Interviewer: The target is a bacterial YdhG-like domain-containing protein: MSLTTVDQYLETCPQERLPILNQVRQTIKEALPDAEECIKYGIPTYYQQQNLVHFSNAKTHLGFYPTPEGIIHFAKQFSPYKTSKGAVQFPFNQEIPYDLIREVSLWRLTEVKKGL

The starting minibinder is: MSDLSKEEALAVLEEFEDRVAEEVAGEDLSDDELENRYMQLMFELAQEAADEEDGDDPLSRLFKETDGDPVFAGDDYFDADMDEVVAGIRARAQ

Predicted starting complex, target first:
Amino acid sequence: MSLTTVDQYLETCPQERLPILNQVRQTIKEALPDAEECIKYGIPTYYQQQNLVHFSNAKTHLGFYPTPEGIIHFAKQFSPYKTSKGAVQFPFNQEIPYDLIREVSLWRLTEVKKGL
Amino acid sequence: MSDLSKEEALAVLEEFEDRVAEEVAGEDLSDDELENRYMQLMFELAQEAADEEDGDDPLSRLFKETDGDPVFAGDDYFDADMDEVVAGIRARAQ
């Protein structure tokens, strides 16, 4: 089945994971109140003029995708975590860094607005 | 990390790109739509591989170690320019 909403995406996730995922969702929505919440690449996506951030429910970590520029900009704060060019892993067996997620999300919007 | 060698991982990625090219053959997709299909399929396969106990085929092995997060497949090999990936898939679809 093709997923088109974040509600549908969350319905596919294990019920025990939903408290964390709903908190991530709420954290991003509070940081980005005017962004469109949608599905791109099959995962929750927040869009305002460009894709700002995405997240995914991986098996043992929360996938967070702030773009390659975000990975570079927040390299120091992401240093405790495994990263790739455009992604960072937040293990579910540790506290999810909601304040960092909020900060990165806000930064993405600021950067996109600078580019007009 | 993956049990696959770098050479094996690259071959598996070529197979995946061939599969995407086959799925989109005859469709009139923009570059953005093709990127979306590629990434959507990657996430689907990585999640399936993470849930499978018995998957032993090369695609399942490649994605099983990603923990359901395909952008970490073969750490050194998936830092690809998406424009290059899309161009490669189009070439395969011809």

Designer: All structures and effects here are computed rather than measured, with each effect drawn from comparing how predicted interfaces score.

Interviewer: The first candidate is F43Y. The binder's F43, in helix 2, rests against the target's I43 and Y65. What does adding a hydroxyl do?

Designer: It is predicted to diminish binding, and the model can no longer place the binder reliably. That hydrophobic patch may have no room or partner for a polar group. The starting design remains the template, the best design so far.

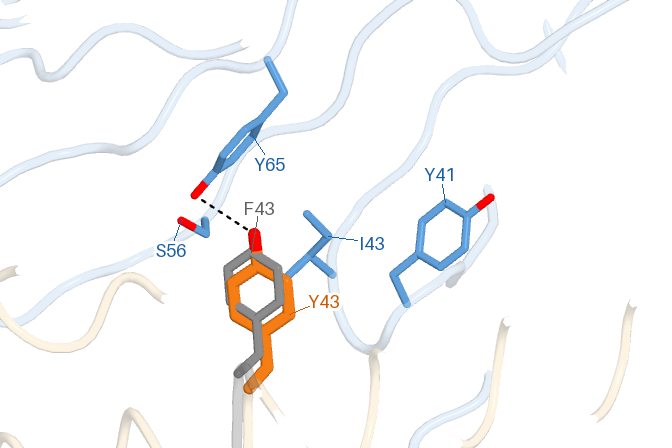
F43Y beside target Y41, I43, S56 and Y65, with the old side chain gray, the new one orange and target residues blue. Dashes in these pictures mark polar contacts in a single prediction; the discussion ignores those that don't recur across predictions.

Interviewer: What about F72Y? This helix 4 phenylalanine lies across the target's K82, T83, S84, A87, V88 and Q89.

Designer: Predicted binding is about the same, so the template stays. Tyrosine keeps much of that footprint but leaves A87 and V88. The binder's V71 gains a backbone hydrogen bond to target S84, while its D67 loses one to target H61's backbone.

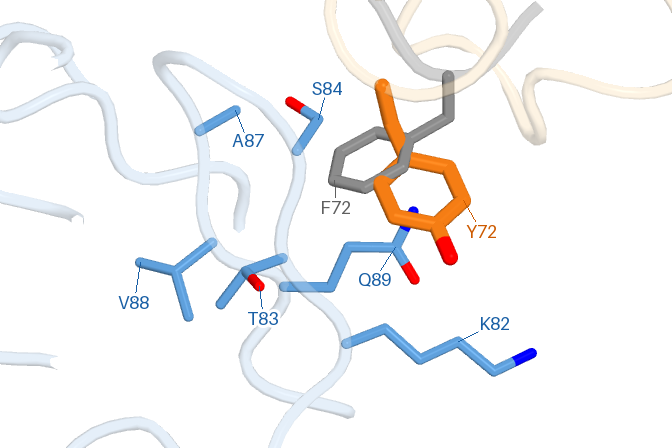
F72Y with target K82, T83, S84, A87, V88 and Q89.

Interviewer: And F72D, which replaces that same ring with a small acid?

Designer: The predicted effect is roughly neutral, and it isn't adopted. Aspartate only grazes the target's S84 and Q89, so the ring's broad contact seems to contribute less than its size suggests.

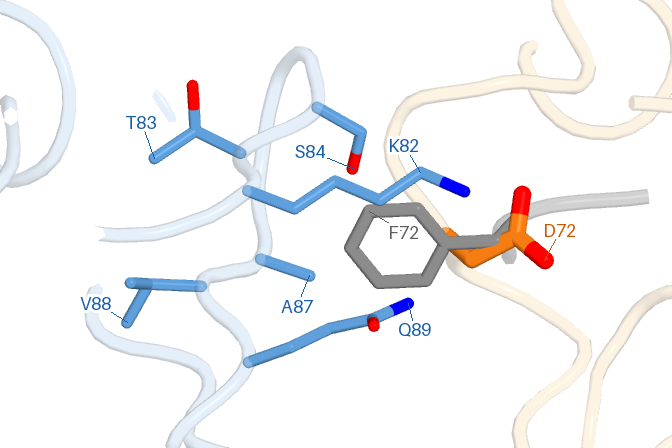
F72D with target K82, T83, S84, A87, V88 and Q89.

Interviewer: Q40E changes a helix 2 glutamine that leans on the target's Y41. How does it fare?

Designer: It is predicted to boost binding and becomes the template. Glutamate still leans on Y41. Elsewhere, the binder's D75 gains hydrogen bonds to target S84 and the K85 backbone, while its F72 slips off A87 and V88. The benefit may come from a small resettling of the interface.

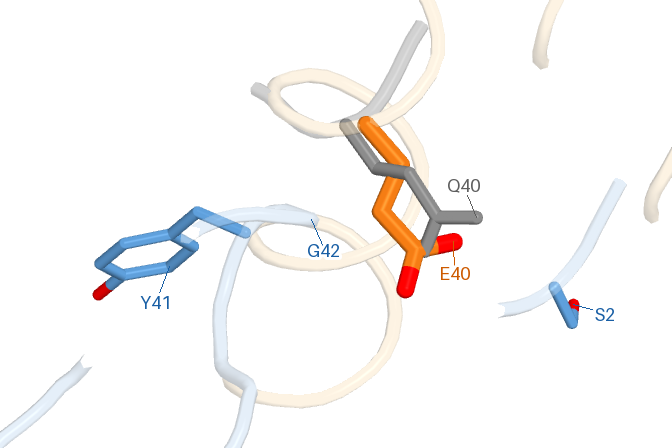
Q40E near target S2, Y41 and G42.

Interviewer: Next is T66V+G74K. T66, in helix 3, brushes the target's H61 and Q89, and G74, in helix 4, has no lasting contact.

Designer: Predicted binding is far weaker, with no dependable docking, so both are dropped. The mutations flank the binder's contact loop holding D67 and D69, and either might distort it.

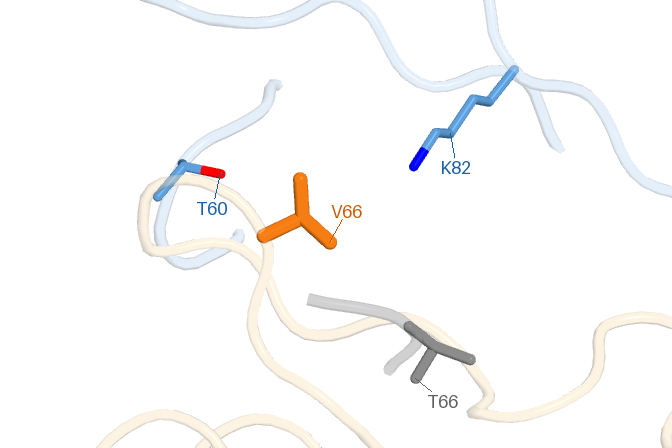
T66V near target T60 and K82, with the variant laid onto the earlier design's pose.

Interviewer: E44Q removes a charge in helix 2, at a position that doesn't steadily touch the target. Does that matter?

Designer: It is expected to hurt, and E44 stays. Glutamine makes no steady contact either, but the binder's D75 loses its hydrogen bonds to target S84 and K85. The effect seems indirect.

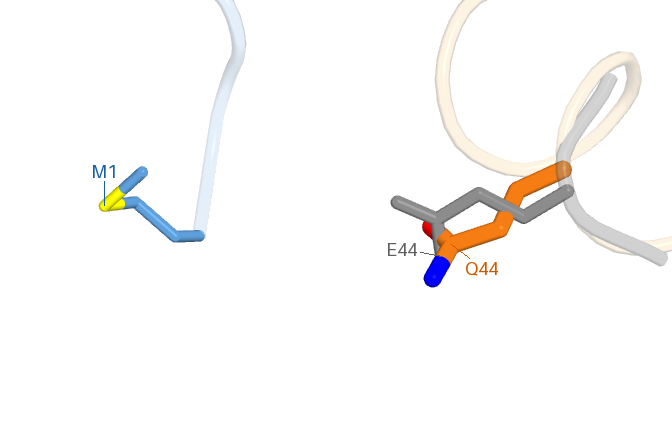
E44Q near target M1.

Interviewer: Q47K adds a positive charge to helix 2, where the glutamine has no regular target partner.

Designer: That candidate is inferior by the score and is set aside. Lysine only skims the target's T12, and the binder's D75 again loses those bonds. A subtle change in seating could be responsible.

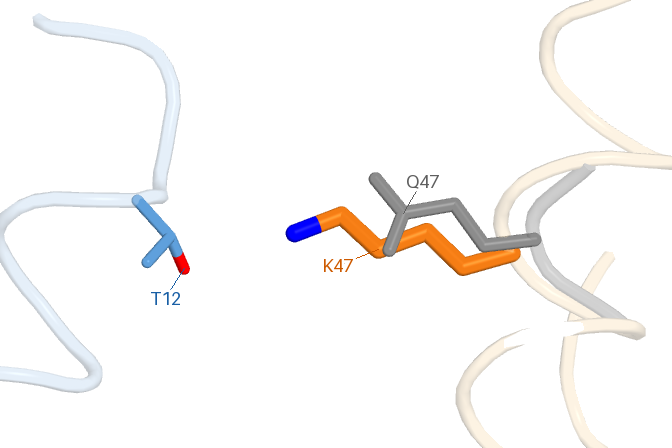
Q47K near target T12.

Interviewer: What of V71F+F72E, both in helix 4? V71 sits against the target's Y65 and A87, and F72 now against K82, T83, S84 and Q89.

Designer: The predicted effect is negative, so the template holds. F71 keeps valine's partners, and E72 forms a salt bridge with target K82 and a hydrogen bond to Q89. Since an acid at 72 was tolerated earlier, crowding by F71 is plausible, but neither mutation is tested alone.

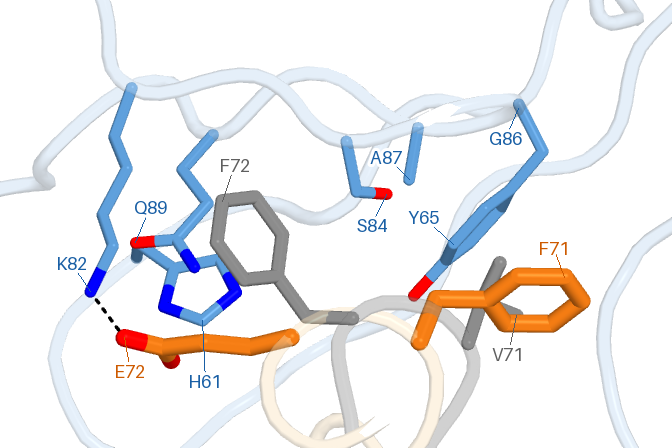
V71F+F72E with target H61, Y65, K82, S84, G86, A87 and Q89.

Interviewer: M42Q makes a helix 2 residue more polar. The methionine has no stable contact with the target.

Designer: Predicted binding is weaker, and M42 is kept. Glutamine doesn't engage the target either, yet the binder shifts, and its D69 and V71 no longer press on target Y65. Methionine may support the fold that presents them.

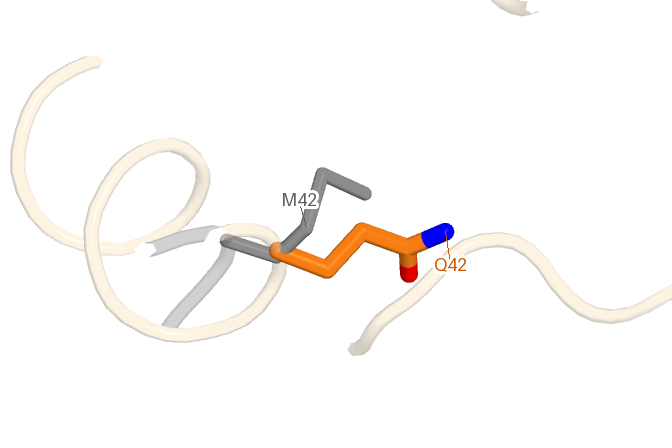
M42Q, with no target residue close enough to draw.

Interviewer: And L45V, which shortens another helix 2 residue lying away from the target?

Designer: It is predicted to diminish binding and isn't adopted. Valine stays out of contact, while the binder's D75 loses hydrogen bonds to target S84 and the G86 backbone. The smaller side chain may alter how the binder's helices fit together.

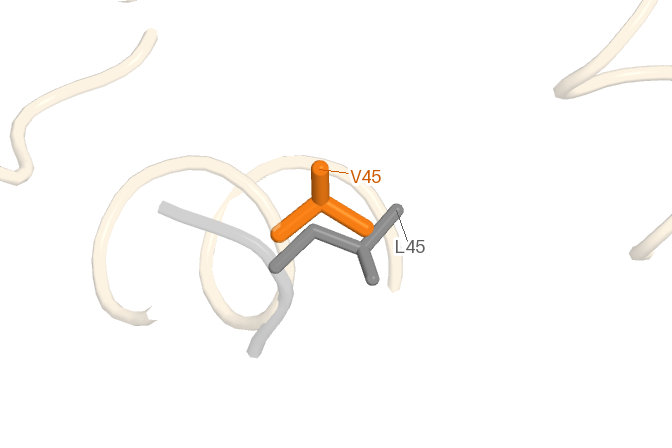
L45V, with no target residue near enough to show.

Interviewer: Now A50V+D75A. The binder's A50 touches target K59 and hydrogen-bonds to it through its own backbone. D75, in helix 4, bonds to target S84 and the backbones of K85 and G86.

Designer: The pair is expected to hurt, so neither carries forward. V50 preserves the K59 contacts, but A75 only brushes S84 and K85. Losing the carboxylate is the likelier cause, though the two effects aren't separated.

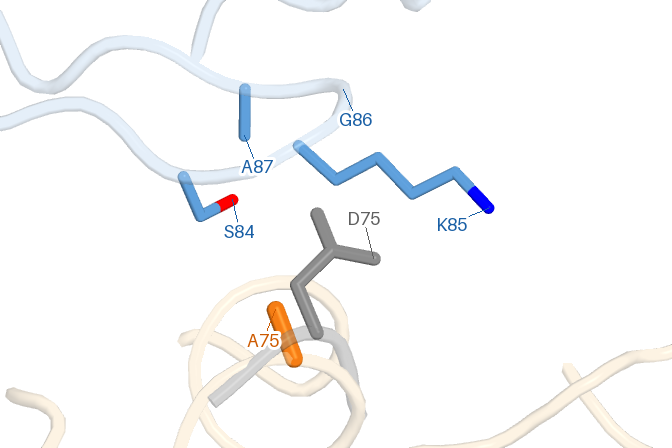
D75A beside target S84, K85, G86 and A87.

Interviewer: N36D swaps an amide for an acid in helix 2. The asparagine lies against the target's Y41 and hydrogen-bonds to its backbone.

Designer: The predicted effect is strongly negative, and N36 stays. Aspartate keeps a bond to that backbone and also touches target K40, so the contacts don't explain the drop. Perhaps a charge is costly so close to the target's main chain.

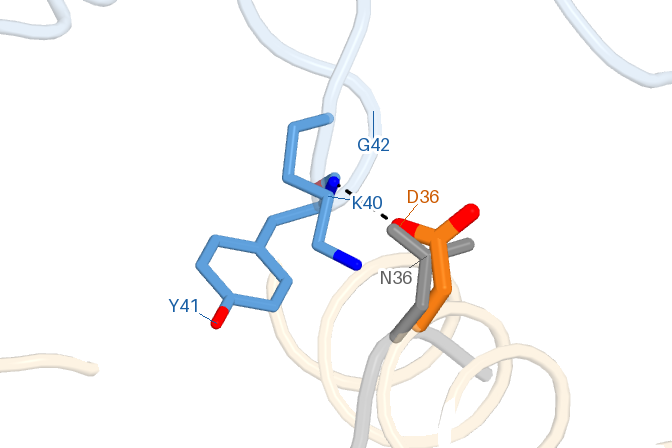
N36D with target K40, Y41 and G42.

Interviewer: What happens with E40L, putting a hydrophobic side chain where glutamate meets the target's Y41?

Designer: Predicted binding is much weaker, so glutamate remains. Leucine still touches Y41, but the binder's D67 and D75 lose hydrogen bonds to the backbones of target H61 and G86, respectively. With glutamate also ahead of glutamine, this spot seems to prefer an acid.

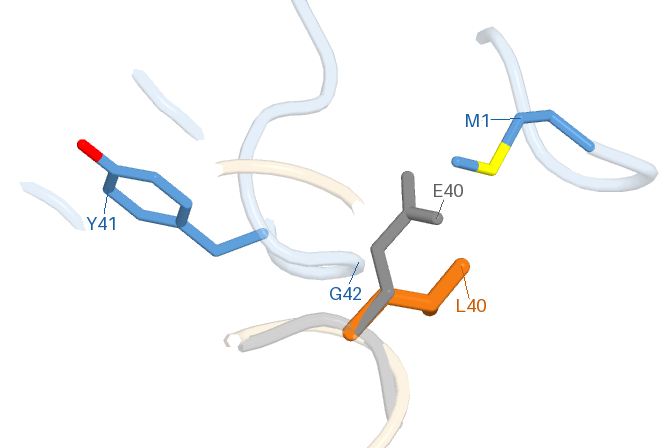
E40L near target M1, Y41 and G42.

Interviewer: N36W+F72N changes both the asparagine bonded to target Y41's backbone and the ring lying on target K82, T83, S84 and Q89.

Designer: It is far inferior by the score, yields no trustworthy binding position, and is discarded. Position 72 has accepted a small polar residue before, so I suspect tryptophan's bulk at 36, though nothing isolates it.

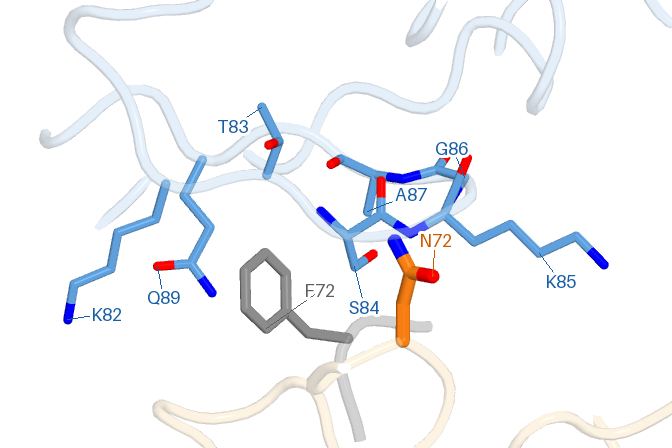
F72N near target K82, T83, S84, A87 and Q89, with the variant laid onto the earlier design's pose.

Interviewer: L45V+V86L combines the helix 2 mutation with a larger residue in helix 5. Neither original residue steadily touches the target.

Designer: Together they are predicted to boost binding, and both enter the template. Neither new residue engages the target, but the binder's F72 regains target A87 and V88. L45V alone scored worse on the same template, so V86L makes the difference here, perhaps by restoring packing inside the binder.

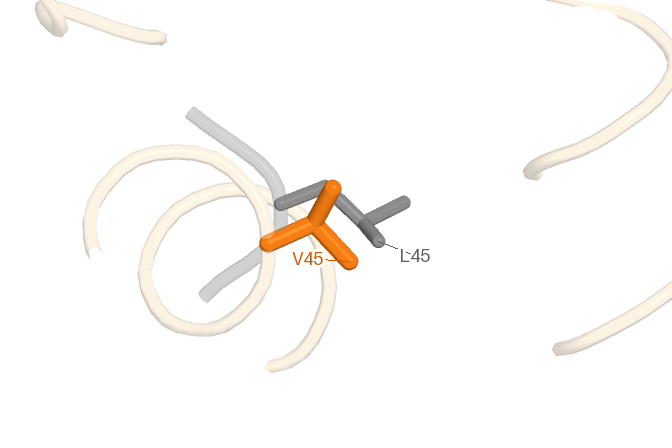
L45V from the paired candidate, with no target residue close enough to draw.

Interviewer: How does Q47K do on this template, where the glutamine still has no regular partner?

Designer: Once more it is expected to hurt, and Q47 stays. Lysine just reaches the target's T12, and no other contacts change. That leaves the cause unexplained and suggests the earlier loss of binder D75's bonds wasn't the whole story.

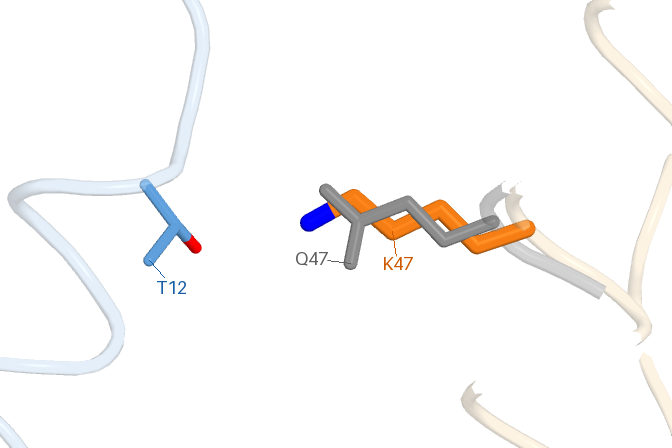
Q47K on the updated template, near target T12.

Interviewer: F43E puts an acid in place of the binder ring that now touches target Y41, I43 and Y65.

Designer: Predicted binding is far weaker, the binder's placement becomes uncertain, and F43 is retained. Glutamate would bury a charge against nonpolar surfaces. Along with the tyrosine result, this suggests the patch wants a purely hydrophobic partner.

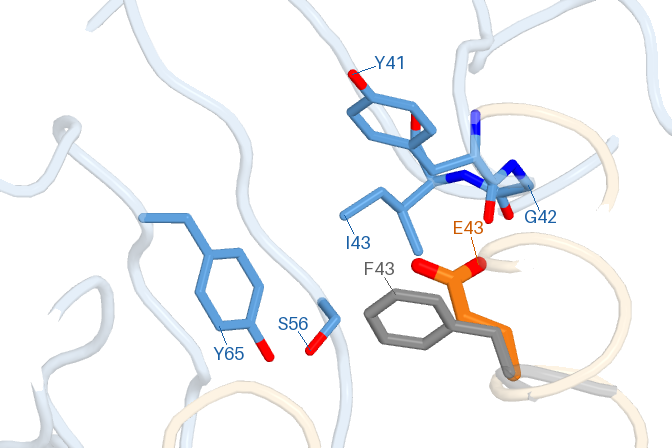
F43E with target Y41, G42, I43, S56 and Y65, with the variant laid onto the earlier design's pose.

Interviewer: E35L+E44R replaces two helix 2 acids. E35 rests on the target's Y41, while E44 has no persistent contact.

Designer: The pair is expected to hurt considerably and is dropped. L35 still rests on Y41, and R44 finds no steady partner. Leucine can't hydrogen-bond to that tyrosine as E35 does in the starting design, and removing E44's charge was unfavorable before, so either could contribute.

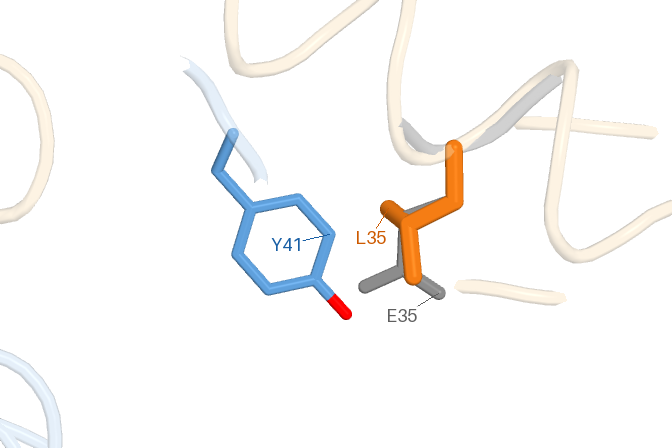
E35L beside target Y41.

Interviewer: D76R reverses a charge in helix 4, where the aspartate only grazes the target's S84.

Designer: It is superior by the score and joins the template. Arginine has no steady target contact, and the binder's F72 loses touch with target V88, so the contacts offer no explanation. It might ease repulsion among the binder's many nearby acids.

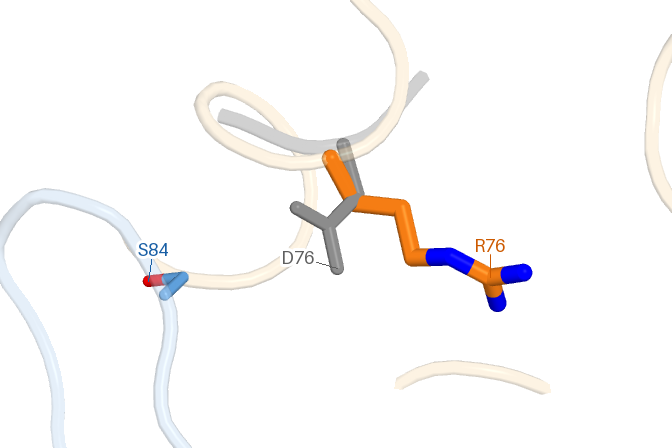
D76R near target S84.

Interviewer: Which design comes out best overall?

Designer: The one carrying Q40E+L45V+V86L+D76R. Its predicted binding is far stronger than the starting design's, and the interface is modelled with confidence. Its sequence is: MSDLSKEEALAVLEEFEDRVAEEVAGEDLSDDELENRYMELMFEVAQEAADEEDGDDPLSRLFKETDGDPVFAGDRYFDADMDEVLAGIRARAQ

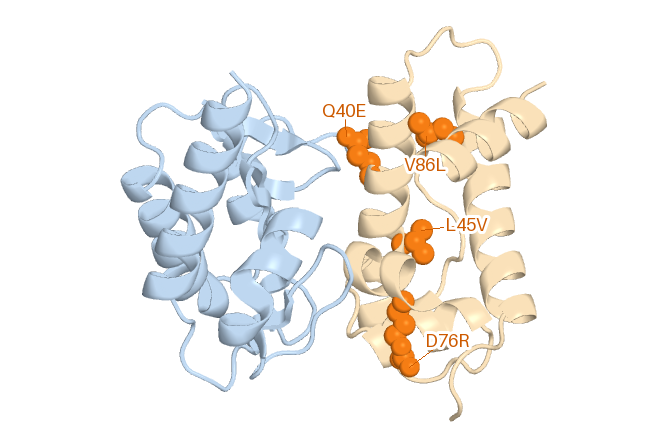
The final complex, with the target pale blue, the binder pale orange and side chains that differ from the start as orange spheres.

Interviewer: So what does this target want from a binder?

Designer: The predictions favor surrounding the target's Y41 with the binder's E35, N36, M39 and E40, keeping a neutral amide at 36 and an acid at 40. Binder position 43 does best with phenylalanine, against target Y41, I43 and Y65.

The binder's D67 and D69 supply hydrogen bonds across target K59, T60, H61 and Y65, supported by A50's backbone and V71's compact side chain, though neither aspartate is tested by mutation. Its D75 appears well suited to the target loop from S84 to G86, whereas position 72 is forgiving.

Away from the contacts, the predictions favor M42, E44, Q47, R76 and V45 paired with L86. They disfavor polar groups at 43, an acid at 36, leucine at 40, lysine at 47, and the paired mutations flanking the binder's contact loop.